An antibody Fv against a chagasin domain protein

The surface covered by this antibody was a stretch of beta strands and their adjoining loops, with exposed valines and an arginine set among many acidic side chains. It belongs to a proteinase inhibitor I42 chagasin domain-containing protein from Rhodobacterales. All structures and outcomes here were computed, and the judgments of interface quality have no experiments behind them.

Target sequence: MSGYFLKDPNSELELSVDWRSGYLKQGERVSDDLGWSVRPVEDAPGELRVVSQECGAASSKATFEGGLPGQIYMVSSRISTTMGRDLERTLMFRVTERKLP

Starting design: VH: EVQLQESGPSLVKPSQTLSLTCSVTGDSVTSRSRSWIRKFPGNKLEYMGYIRISGKTNYHPSLKSRISITRDTSKNQHYLQLSSVTTEDTATYYCANYGLEYWGEGTLVTVSA VL: DIVLTQSPATLSVTPGDSVSLSCRASQSVSTNLHWYQQKSHESPRLLIKYAKILVSGIPSRFSGSGSGTDFTLSINSVETEDFGMYFCQQALRPLYTFGGGTKLEIK

Co-folded model of the target and the binder:
């Protein structure tokens, strides 16, 4: 599966993880949001970062801004569950090249 | 290059609304989230809040009832309003981008009767 | 909220000394910790990103270490231009928070 999303460097991108399918067991729910991480980290202005996040009983959501044009990023959500497990899901996206005037 | 510059009154009376402007050059005000930070006497920094590219805002919980951050795309500016100020709001106010790579020069605002 | 505690509050040194500044987080931030310098009458300047990454243009005498809850900014052979305030900042979760700062001053 060619599994990455596209993001314009000057727009927001909201990503969601649905923990119900393939992750949470019957009756298991998200207990704690352990946060989102971004790879790679760069020493450059305009790097990708999380500007909002929220977590429900079976989903995690984050909004990202920035990202260097042409760069592929991996972002990971981590949670703990009501059954004491830690779960992680990684999503991938590519920041598009900026169109110049 | 990106430049940020704060402007507004340096003295505000208690119970009034503090209003500051951040002028952005070298970047679009809507190309990234825009933030306000203040530094109190004694060097404590507080991230007051920010406005996202979408226009949605997120504010420090202690300020939520008094703060408003807005922007004007046509002027390439964003704004801080802090209502019902007290002497405890005396601070140097900075605008910055959300990630804090770019900071304005800062403007001291004194709240005094 | 993630509370950052910096120590010491003030550090008096002679140029040429090597120093370490501490930042402790109330919960793990992994490597999502940044360091800023602020000199008198200037805006904060980013020194170190993600605990250890030296920002372009910052002198190599600055370095950062740590992960989780315990972080250190080190300055090898302090120069007169290094005096001022140093702040740590967590970047794990919006809304970002800062430590209380360490003042580096001439002895």
């Amino acid at each position: 599966m060619s599994g990455y999303f596209l993001k314009d460097p000057n727009s927001e991108l909201e990503l969601s993880v649905d923990w119900r399918s393939g992750y949470l067991k019957q009756g298991e729910r998200v207990s704690d949001d352990l946060g989102w991480s971004v790879r790679p980290v760069e020493d450059a202005p305009g790097e990708l970062r999380v500007v909002s996040q929220e977590c429900g009983a079976a989903s995690s959501k984050a909004t990202f801004e920035g990202g260097l044009p042409g760069q592929i990023y991996m972002v990971s959500s981590r949670i703990s569950t009501t059954m004491g497990r830690d779960l992680e899901r990684t999503l991938m996206f590519r920041v598009t090249e900026r169109k110049l005037p | 290059e990106v430049q940020l510059q704060e402007s507004g009154p340096s003295l505000v009376k208690p119970s009034q609304t503090l209003s500051l402007t951040c002028s952005v050059t070298g970047d679009s005000v809507t190309s990234r989230s825009r933030s306000w930070i203040r530094k109190f006497p004694g060097n404590k920094l507080e991230y007051m809040g920010y406005i996202r590219i979408s226009g949605k805002t997120n504010y420090h919980p202690s300020l939520k009832s008094r703060i408003s951050i807005t922007r004007d795309t046509s002027k390439n500016q964003h704004y801080l309003q802090l209502s019902s100020v007290t002497t405890e709001d005396t601070a140097t106010y900075y605008c910055a981008n959300y990630g804090l790579e770019y900071w304005g020069e800062g403007t001291l605002v004194t709240v005094s009767a | 909220d993630i509370v950052l505690t910096q120590s010491p509050a003030t550090l008096s040194v002679t140029p040429g000394d090597s120093v370490s500044l501490s930042c402790r987080a109330s919960q793990s931030v992994s490597t999502n910790l940044h360091w800023y310098q602020q000199k008198s009458h200037e805006s904060p300047r980013l020194l170190i990103k993600y605990a250890k990454i030296l920002v372009s243009g910052i002198p190599s005498r600055f370095s950062g270490s740590g992960s989780g809850t315990d972080f250190t900014l080190s300055i090898n052979s302090v120069e007169t231009e290094d005096f001022g305030m140093y702040f740590c900042q967590q970047a794990l979760r919006p809304l970002y928070t800062f430590g209380g700062g360490t003042k580096l001053e001439i002895k």

Numbering runs sequentially along each chain, not by an antibody scheme. Binder residues are always marked heavy or light, and all others belong to the target.

In the starting model, heavy Tyr50, heavy Arg52, heavy Tyr98 and light Pro94 gathered around the target's Val51. Salt bridges joined heavy Arg52 to Glu12, heavy Glu101 to Arg49, and light Lys49 to Glu47, while CDR-L2 lay along the loop from Val41 to Glu47. Each design added one mutation to the running best.

The first design changed heavy serine 54 to tyrosine in CDR-H2, where the serine only grazed Glu12. It was a far poorer predicted binder than the start. No reliable pose emerged, so the cause is uncertain, but a bulky, rigid ring may not fit at this edge.

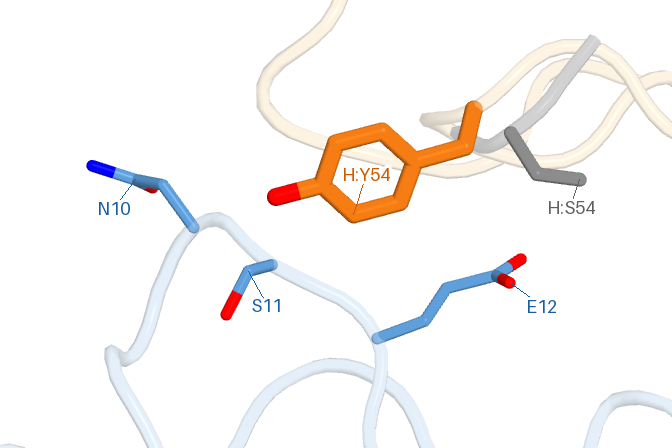
Heavy serine 54 to tyrosine, overlaid on the earlier pose, with the old side chain gray, the new one orange, and target residues Asn10, Ser11 and Glu12 blue. Dashes in these pictures mark polar contacts in a single prediction; some don't hold up in repeat predictions, and the text doesn't count them.

Light proline 94 to alanine replaced a CDR-L3 ring that rested on Val51. The modelled interface was about as good as before, and the mutation was not kept. Alanine made no persistent contact, but light Lys49 gained a salt bridge to Asp43, which may have offset the loss.

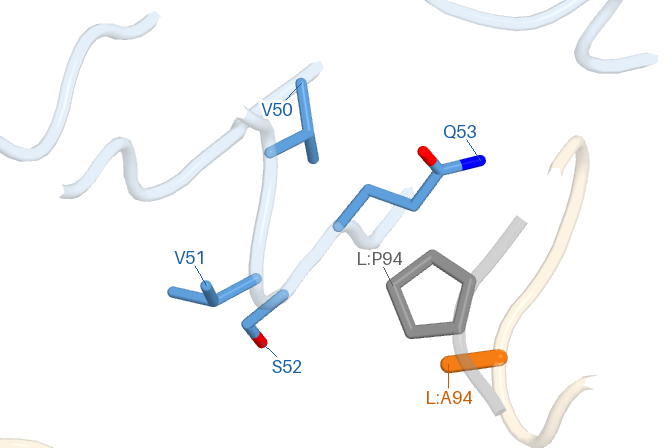
Light proline 94 to alanine, beside target residues Val50 to Gln53.

Heavy isoleucine 53 to phenylalanine enlarged a CDR-H2 side chain lying against Ser11, Glu12 and Glu65. This was predicted to weaken binding greatly. The antibody could not be placed with confidence, perhaps because the space among those residues was too tight for a phenyl ring.

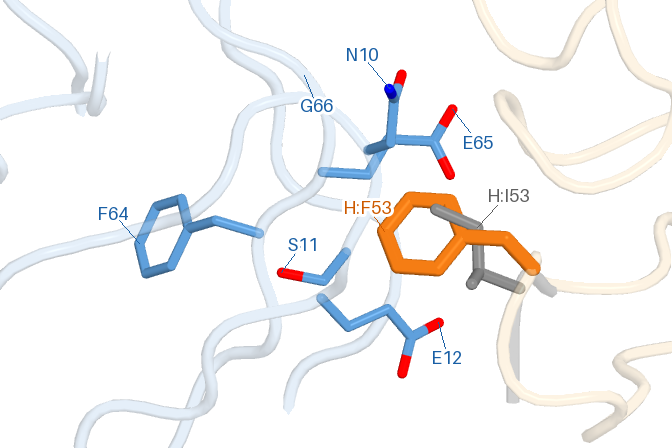
Heavy isoleucine 53 to phenylalanine, overlaid on the earlier pose near target Ser11, Glu12 and Glu65.

In CDR-L2, light valine 55 to histidine altered a residue that scarcely reached Asp43. The modelled interface improved, and this design became the running best. Histidine lay against Asp43 and hydrogen bonded to it, while light Lys49 traded its bond to the Glu42 backbone for a salt bridge with Asp43. Giving this carboxylate polar partners apparently outweighed the packing lost between heavy Ile53 and Ser11 and between heavy Tyr102 and Pro45.

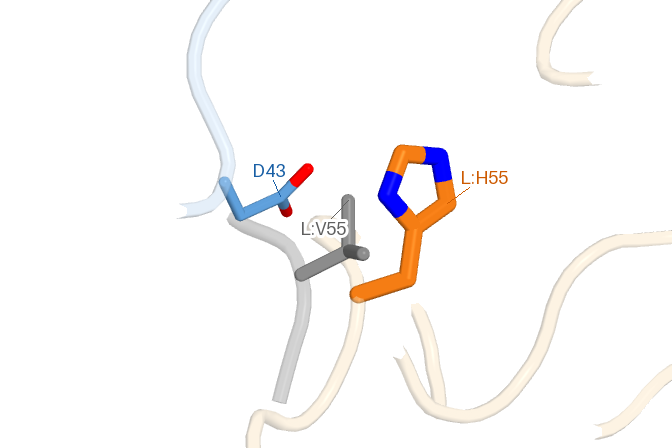
Light valine 55 to histidine, with target Asp43.

On that background, light proline 94 to glycine removed a ring that now touched Val50, Val51 and Gln53. The design was expected to be a weaker binder. Glycine held no lasting contact, and heavy Tyr98 lost its packing against Val50. Its flexibility may have loosened the loop more than alanine had, although alanine was tried in a different background.

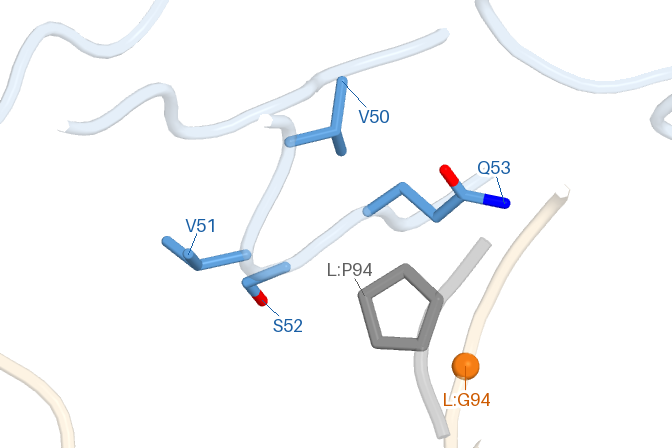
Light proline 94 to glycine, beside target residues Val50 to Gln53.

Light tyrosine 50 to tryptophan exchanged a CDR-L2 ring that covered Val41 and hydrogen bonded to Glu47. Predicted binding was essentially unchanged, and the tyrosine stayed. Tryptophan preserved both interactions and also leaned on Glu47, so the larger ring seemed to do the same job without benefit from its extra surface.

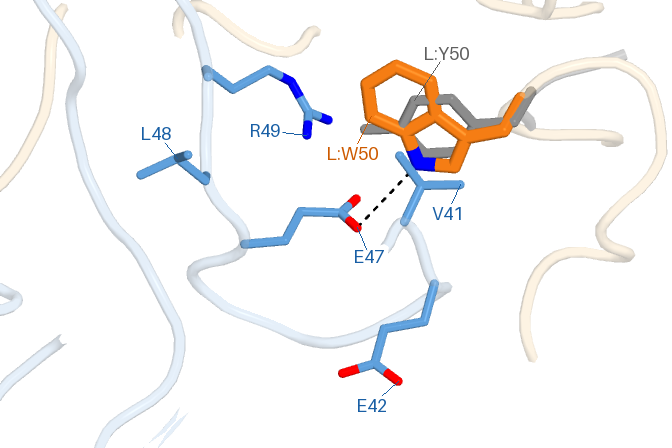
Light tyrosine 50 to tryptophan, near target Val41, Glu42, Glu47 and Arg49.

Heavy serine 33 to asparagine changed a CDR-H1 residue that hydrogen bonded to Glu65 through both its backbone and its hydroxyl. The modelled interface deteriorated sharply, leaving no trustworthy pose. The longer amide probably could not reproduce the close geometry that let serine hold the carboxylate in both ways.

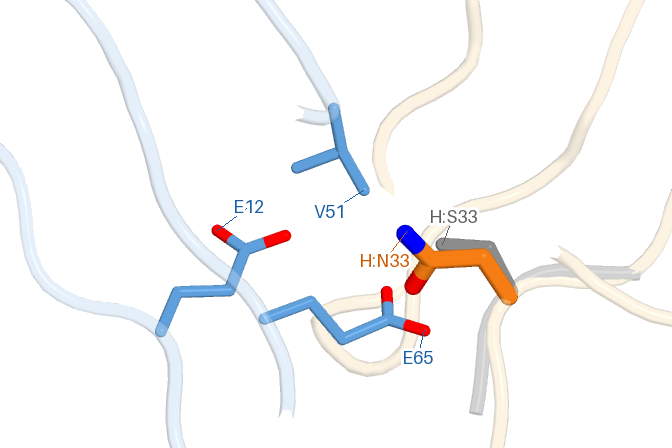
Heavy serine 33 to asparagine, overlaid on the earlier pose with target Glu12, Val51 and Glu65.

Light leucine 54 to phenylalanine involved a CDR-L2 position with only glancing contact to Asp43. The result was a poorer predicted binder. Phenylalanine was just as marginal to the interface, so the contacts did not explain the decline.

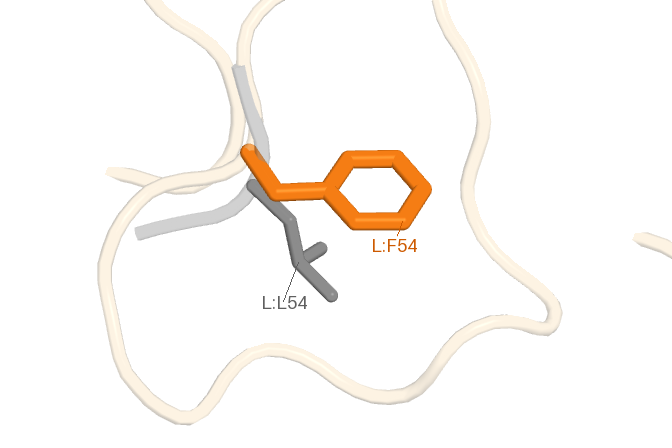
Light leucine 54 to phenylalanine, with no target residue near enough to be drawn.

Light tyrosine 50 to histidine returned to the ring that met Val41 and Glu47. This was predicted to strengthen binding, and it joined light His55 in the running best. Histidine kept the packing on Val41 and the hydrogen bond to Glu47, so no new contact accounted for the gain. A smaller, more polar ring may simply have suited the acidic loop better.

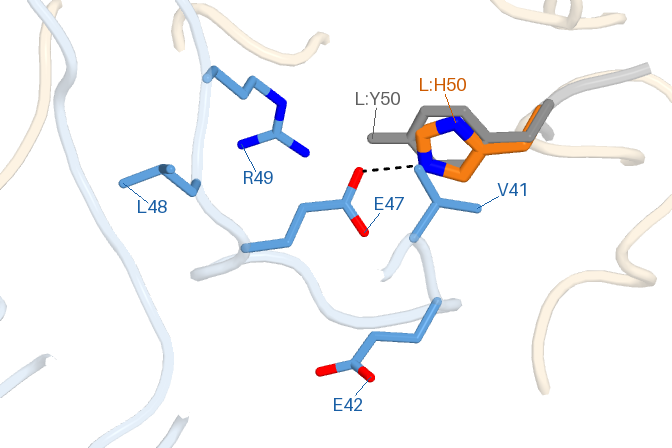
Light tyrosine 50 to histidine, near target Val41, Glu42, Glu47 and Arg49.

Heavy glutamate 101 to lysine reversed a CDR-H3 charge that paired with Arg49 but also sat near the like charge of Glu47. The design was expected to be a much weaker binder. Lysine found a salt bridge to Asp43 and a hydrogen bond to the Ala44 backbone, and the light chain gained bonds to the same loop. However, the bridge to Arg49 was gone, heavy Tyr98 no longer lay against that arginine, and light His50 lost its bond to Glu47. The original pairing probably organized its neighbours in a way the new bonds could not replace.

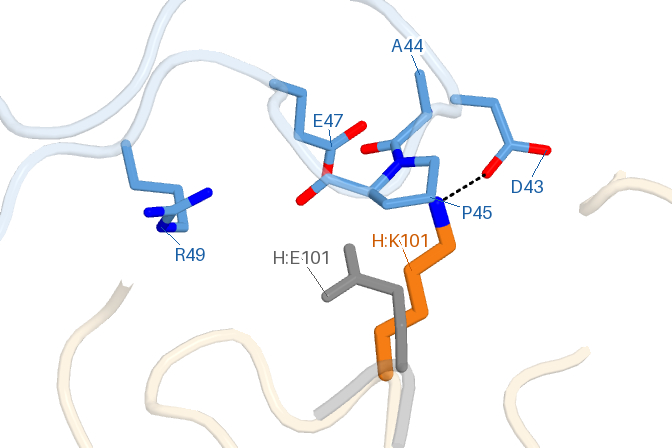
Heavy glutamate 101 to lysine, among target Asp43, Ala44, Pro45, Glu47 and Arg49.

Heavy serine 54 to lysine put a positive charge where the serine had brushed Glu12. The modelled interface held level, and the running best stood. Lysine lay against Glu12 without forming a salt bridge, while light Pro94 lost its packing on Val50 and Val51. A flexible chain seemed tolerable where tyrosine had not been.

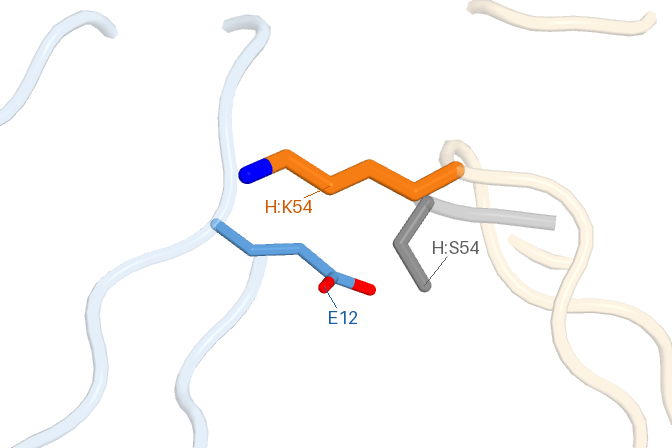
Heavy serine 54 to lysine, with target Glu12.

In CDR-L3, light arginine 93 to lysine replaced a residue that hydrogen bonded to the Asp33 backbone and rested against Gln53. This design was a better predicted binder and became the running best. Lysine retained both interactions and added packing on Gly35. Its slimmer end may have settled closer to the strand, where glycine leaves the backbone exposed.

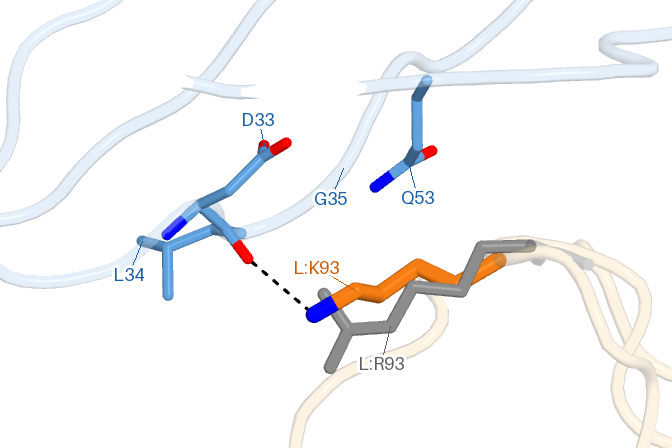
Light arginine 93 to lysine, beside target Asp33, Leu34, Gly35 and Gln53.

Heavy serine 54 to asparagine again changed the residue at the fringe of Glu12. The modelled interface deteriorated. Asparagine both touched Glu12 and hydrogen bonded to it, but heavy Arg32 lost a bond to the Pro45 backbone. The new bond may not have repaid that loss and the cost of stripping water from the polar groups.

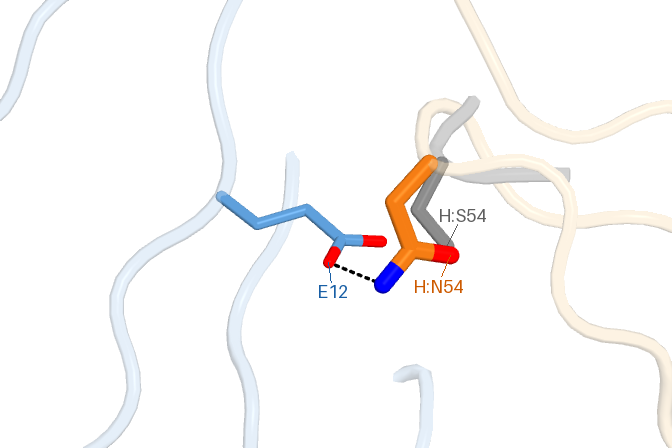
Heavy serine 54 to asparagine, with target Glu12.

Light histidine 50 to glutamate replaced a ring that by now lay against Val41 and Glu47 and hydrogen bonded to Glu47 and the Glu42 backbone. It was predicted to weaken binding severely. Glutamate kept only the Val41 contact, and light Lys49 lost its packing on Asp43 and switched its backbone bond from Ala44 to Glu42. Tyrosine, tryptophan and histidine could all donate a hydrogen bond to Glu47, whereas a carboxylate could not and was probably repelled.

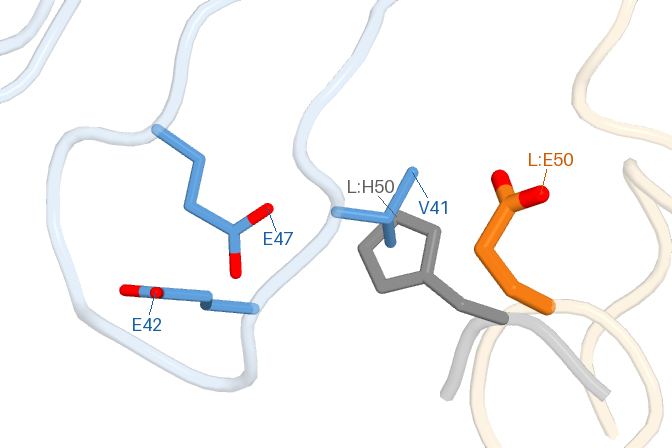
Light histidine 50 to glutamate, near target Val41, Glu42 and Glu47.

Heavy serine 54 to methionine put a long nonpolar chain in place of the serine that skimmed Glu12. The design was neither a better nor a poorer predicted binder and was set aside. Like lysine, methionine lay against Glu12, suggesting that flexible chains fitted here but that the added contact was worth little.

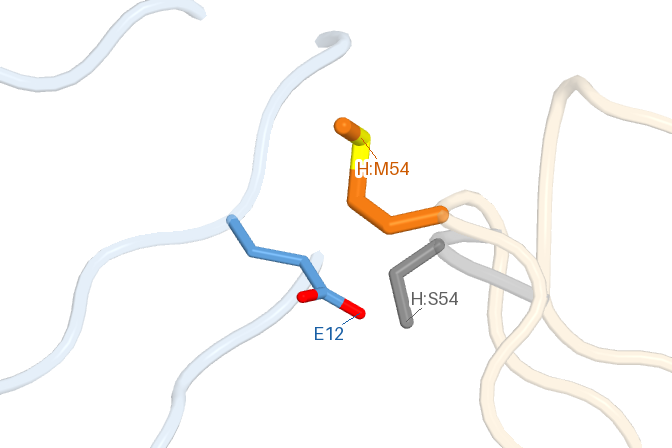
Heavy serine 54 to methionine, with target Glu12.

Heavy isoleucine 53 to leucine moved the branch point of the side chain touching Ser11, Glu12 and Glu65. Expected binding stayed about the same, and isoleucine was retained. Leucine met the same residues, so, given the phenylalanine result, size and aliphatic character seemed to matter more than branching.

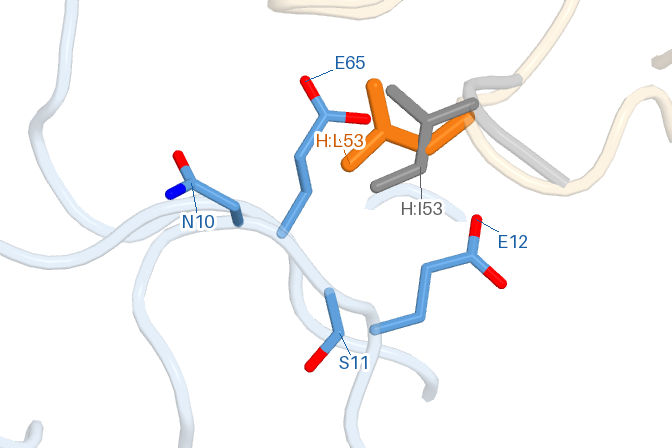
Heavy isoleucine 53 to leucine, near target Asn10, Ser11, Glu12 and Glu65.

Heavy arginine 32 to asparagine shortened a CDR-H1 residue that hydrogen bonded to the Pro45 backbone. The modelled interface was of similar quality, and the mutation was not carried forward. Asparagine only brushed Glu65, and light Lys49 lost its bond to the Ala44 backbone. The Pro45 bond thus looked dispensable, which makes its loss an unlikely sole explanation for the decline with heavy Asn54.

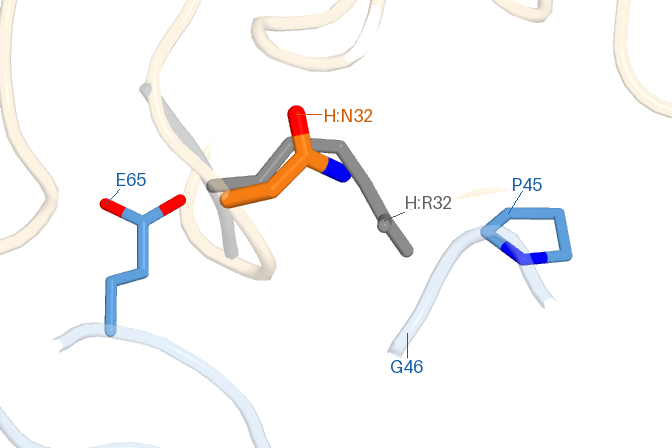
Heavy arginine 32 to asparagine, with target Pro45, Gly46 and Glu65.

Heavy tyrosine 98 to phenylalanine removed the hydroxyl from a CDR-H3 residue that covered Arg49, Val50 and Val51 and hydrogen bonded to the Val50 backbone. Predicted binding hardly moved, and the tyrosine stayed. Phenylalanine kept the packing without the bond, while light Pro94 lost contact with Gln53. The ring apparently supplied most of this position's contribution.

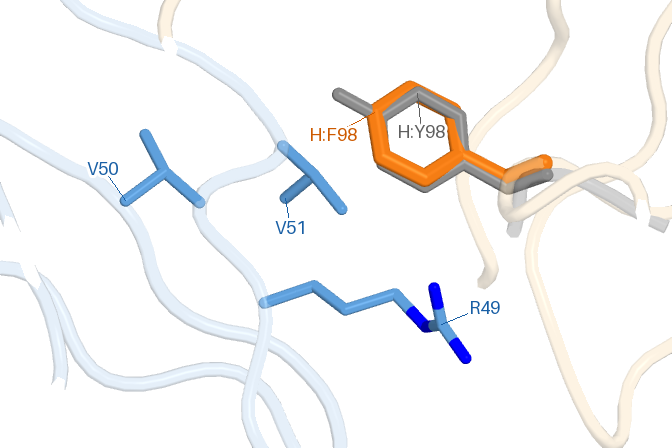
Heavy tyrosine 98 to phenylalanine, beside target Arg49, Val50 and Val51.

The best design overall combined light valine 55 to histidine, light tyrosine 50 to histidine and light arginine 93 to lysine, leaving the heavy chain unchanged. It was a far better predicted binder than the start, with a confidently modelled interface.

Final design: VH: EVQLQESGPSLVKPSQTLSLTCSVTGDSVTSRSRSWIRKFPGNKLEYMGYIRISGKTNYHPSLKSRISITRDTSKNQHYLQLSSVTTEDTATYYCANYGLEYWGEGTLVTVSA VL: DIVLTQSPATLSVTPGDSVSLSCRASQSVSTNLHWYQQKSHESPRLLIKHAKILHSGIPSRFSGSGSGTDFTLSINSVETEDFGMYFCQQALKPLYTFGGGTKLEIK

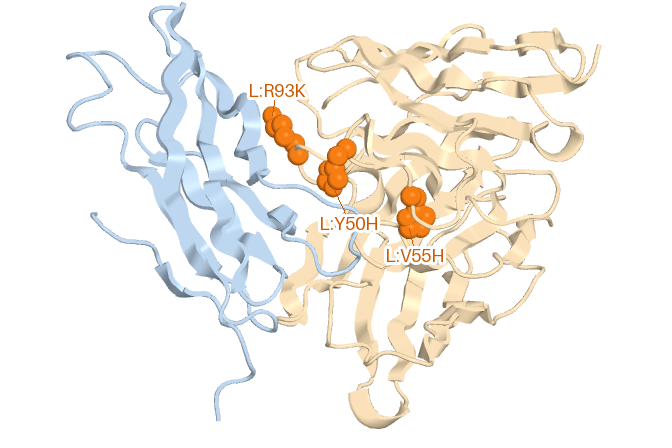
The whole final complex, with the target pale blue, the binder pale orange, and the side chains that differ from the start as orange spheres.

Against this target, the predictions favored nonpolar packing on the strand around Val51, surrounded by hydrogen bond donors and matched charges. Heavy Tyr50, an aromatic ring at heavy 98 and light Pro94 covered that strand. The acidic loop from Val41 to Glu47 was best served by histidines at light 50 and light 55, alongside light Lys49, and lysine was preferred to arginine at light 93, near Asp33 and Gly35. Glu65 and Glu12 were met by a small serine at heavy 33, heavy Arg52 and a medium aliphatic side chain at heavy 53, while Arg49 called for an acidic partner at heavy 101.

The predictions disfavored a negative charge at light 50, a positive one at heavy 101, asparagine at heavy 33 or heavy 54, glycine at light 94, and the aromatic rings tried at heavy 53, heavy 54 and light 54. Extra contact alone did not reliably help. The modelled gains came from modestly sized donors facing the target's carboxylates and exposed backbone, with the central packing left intact.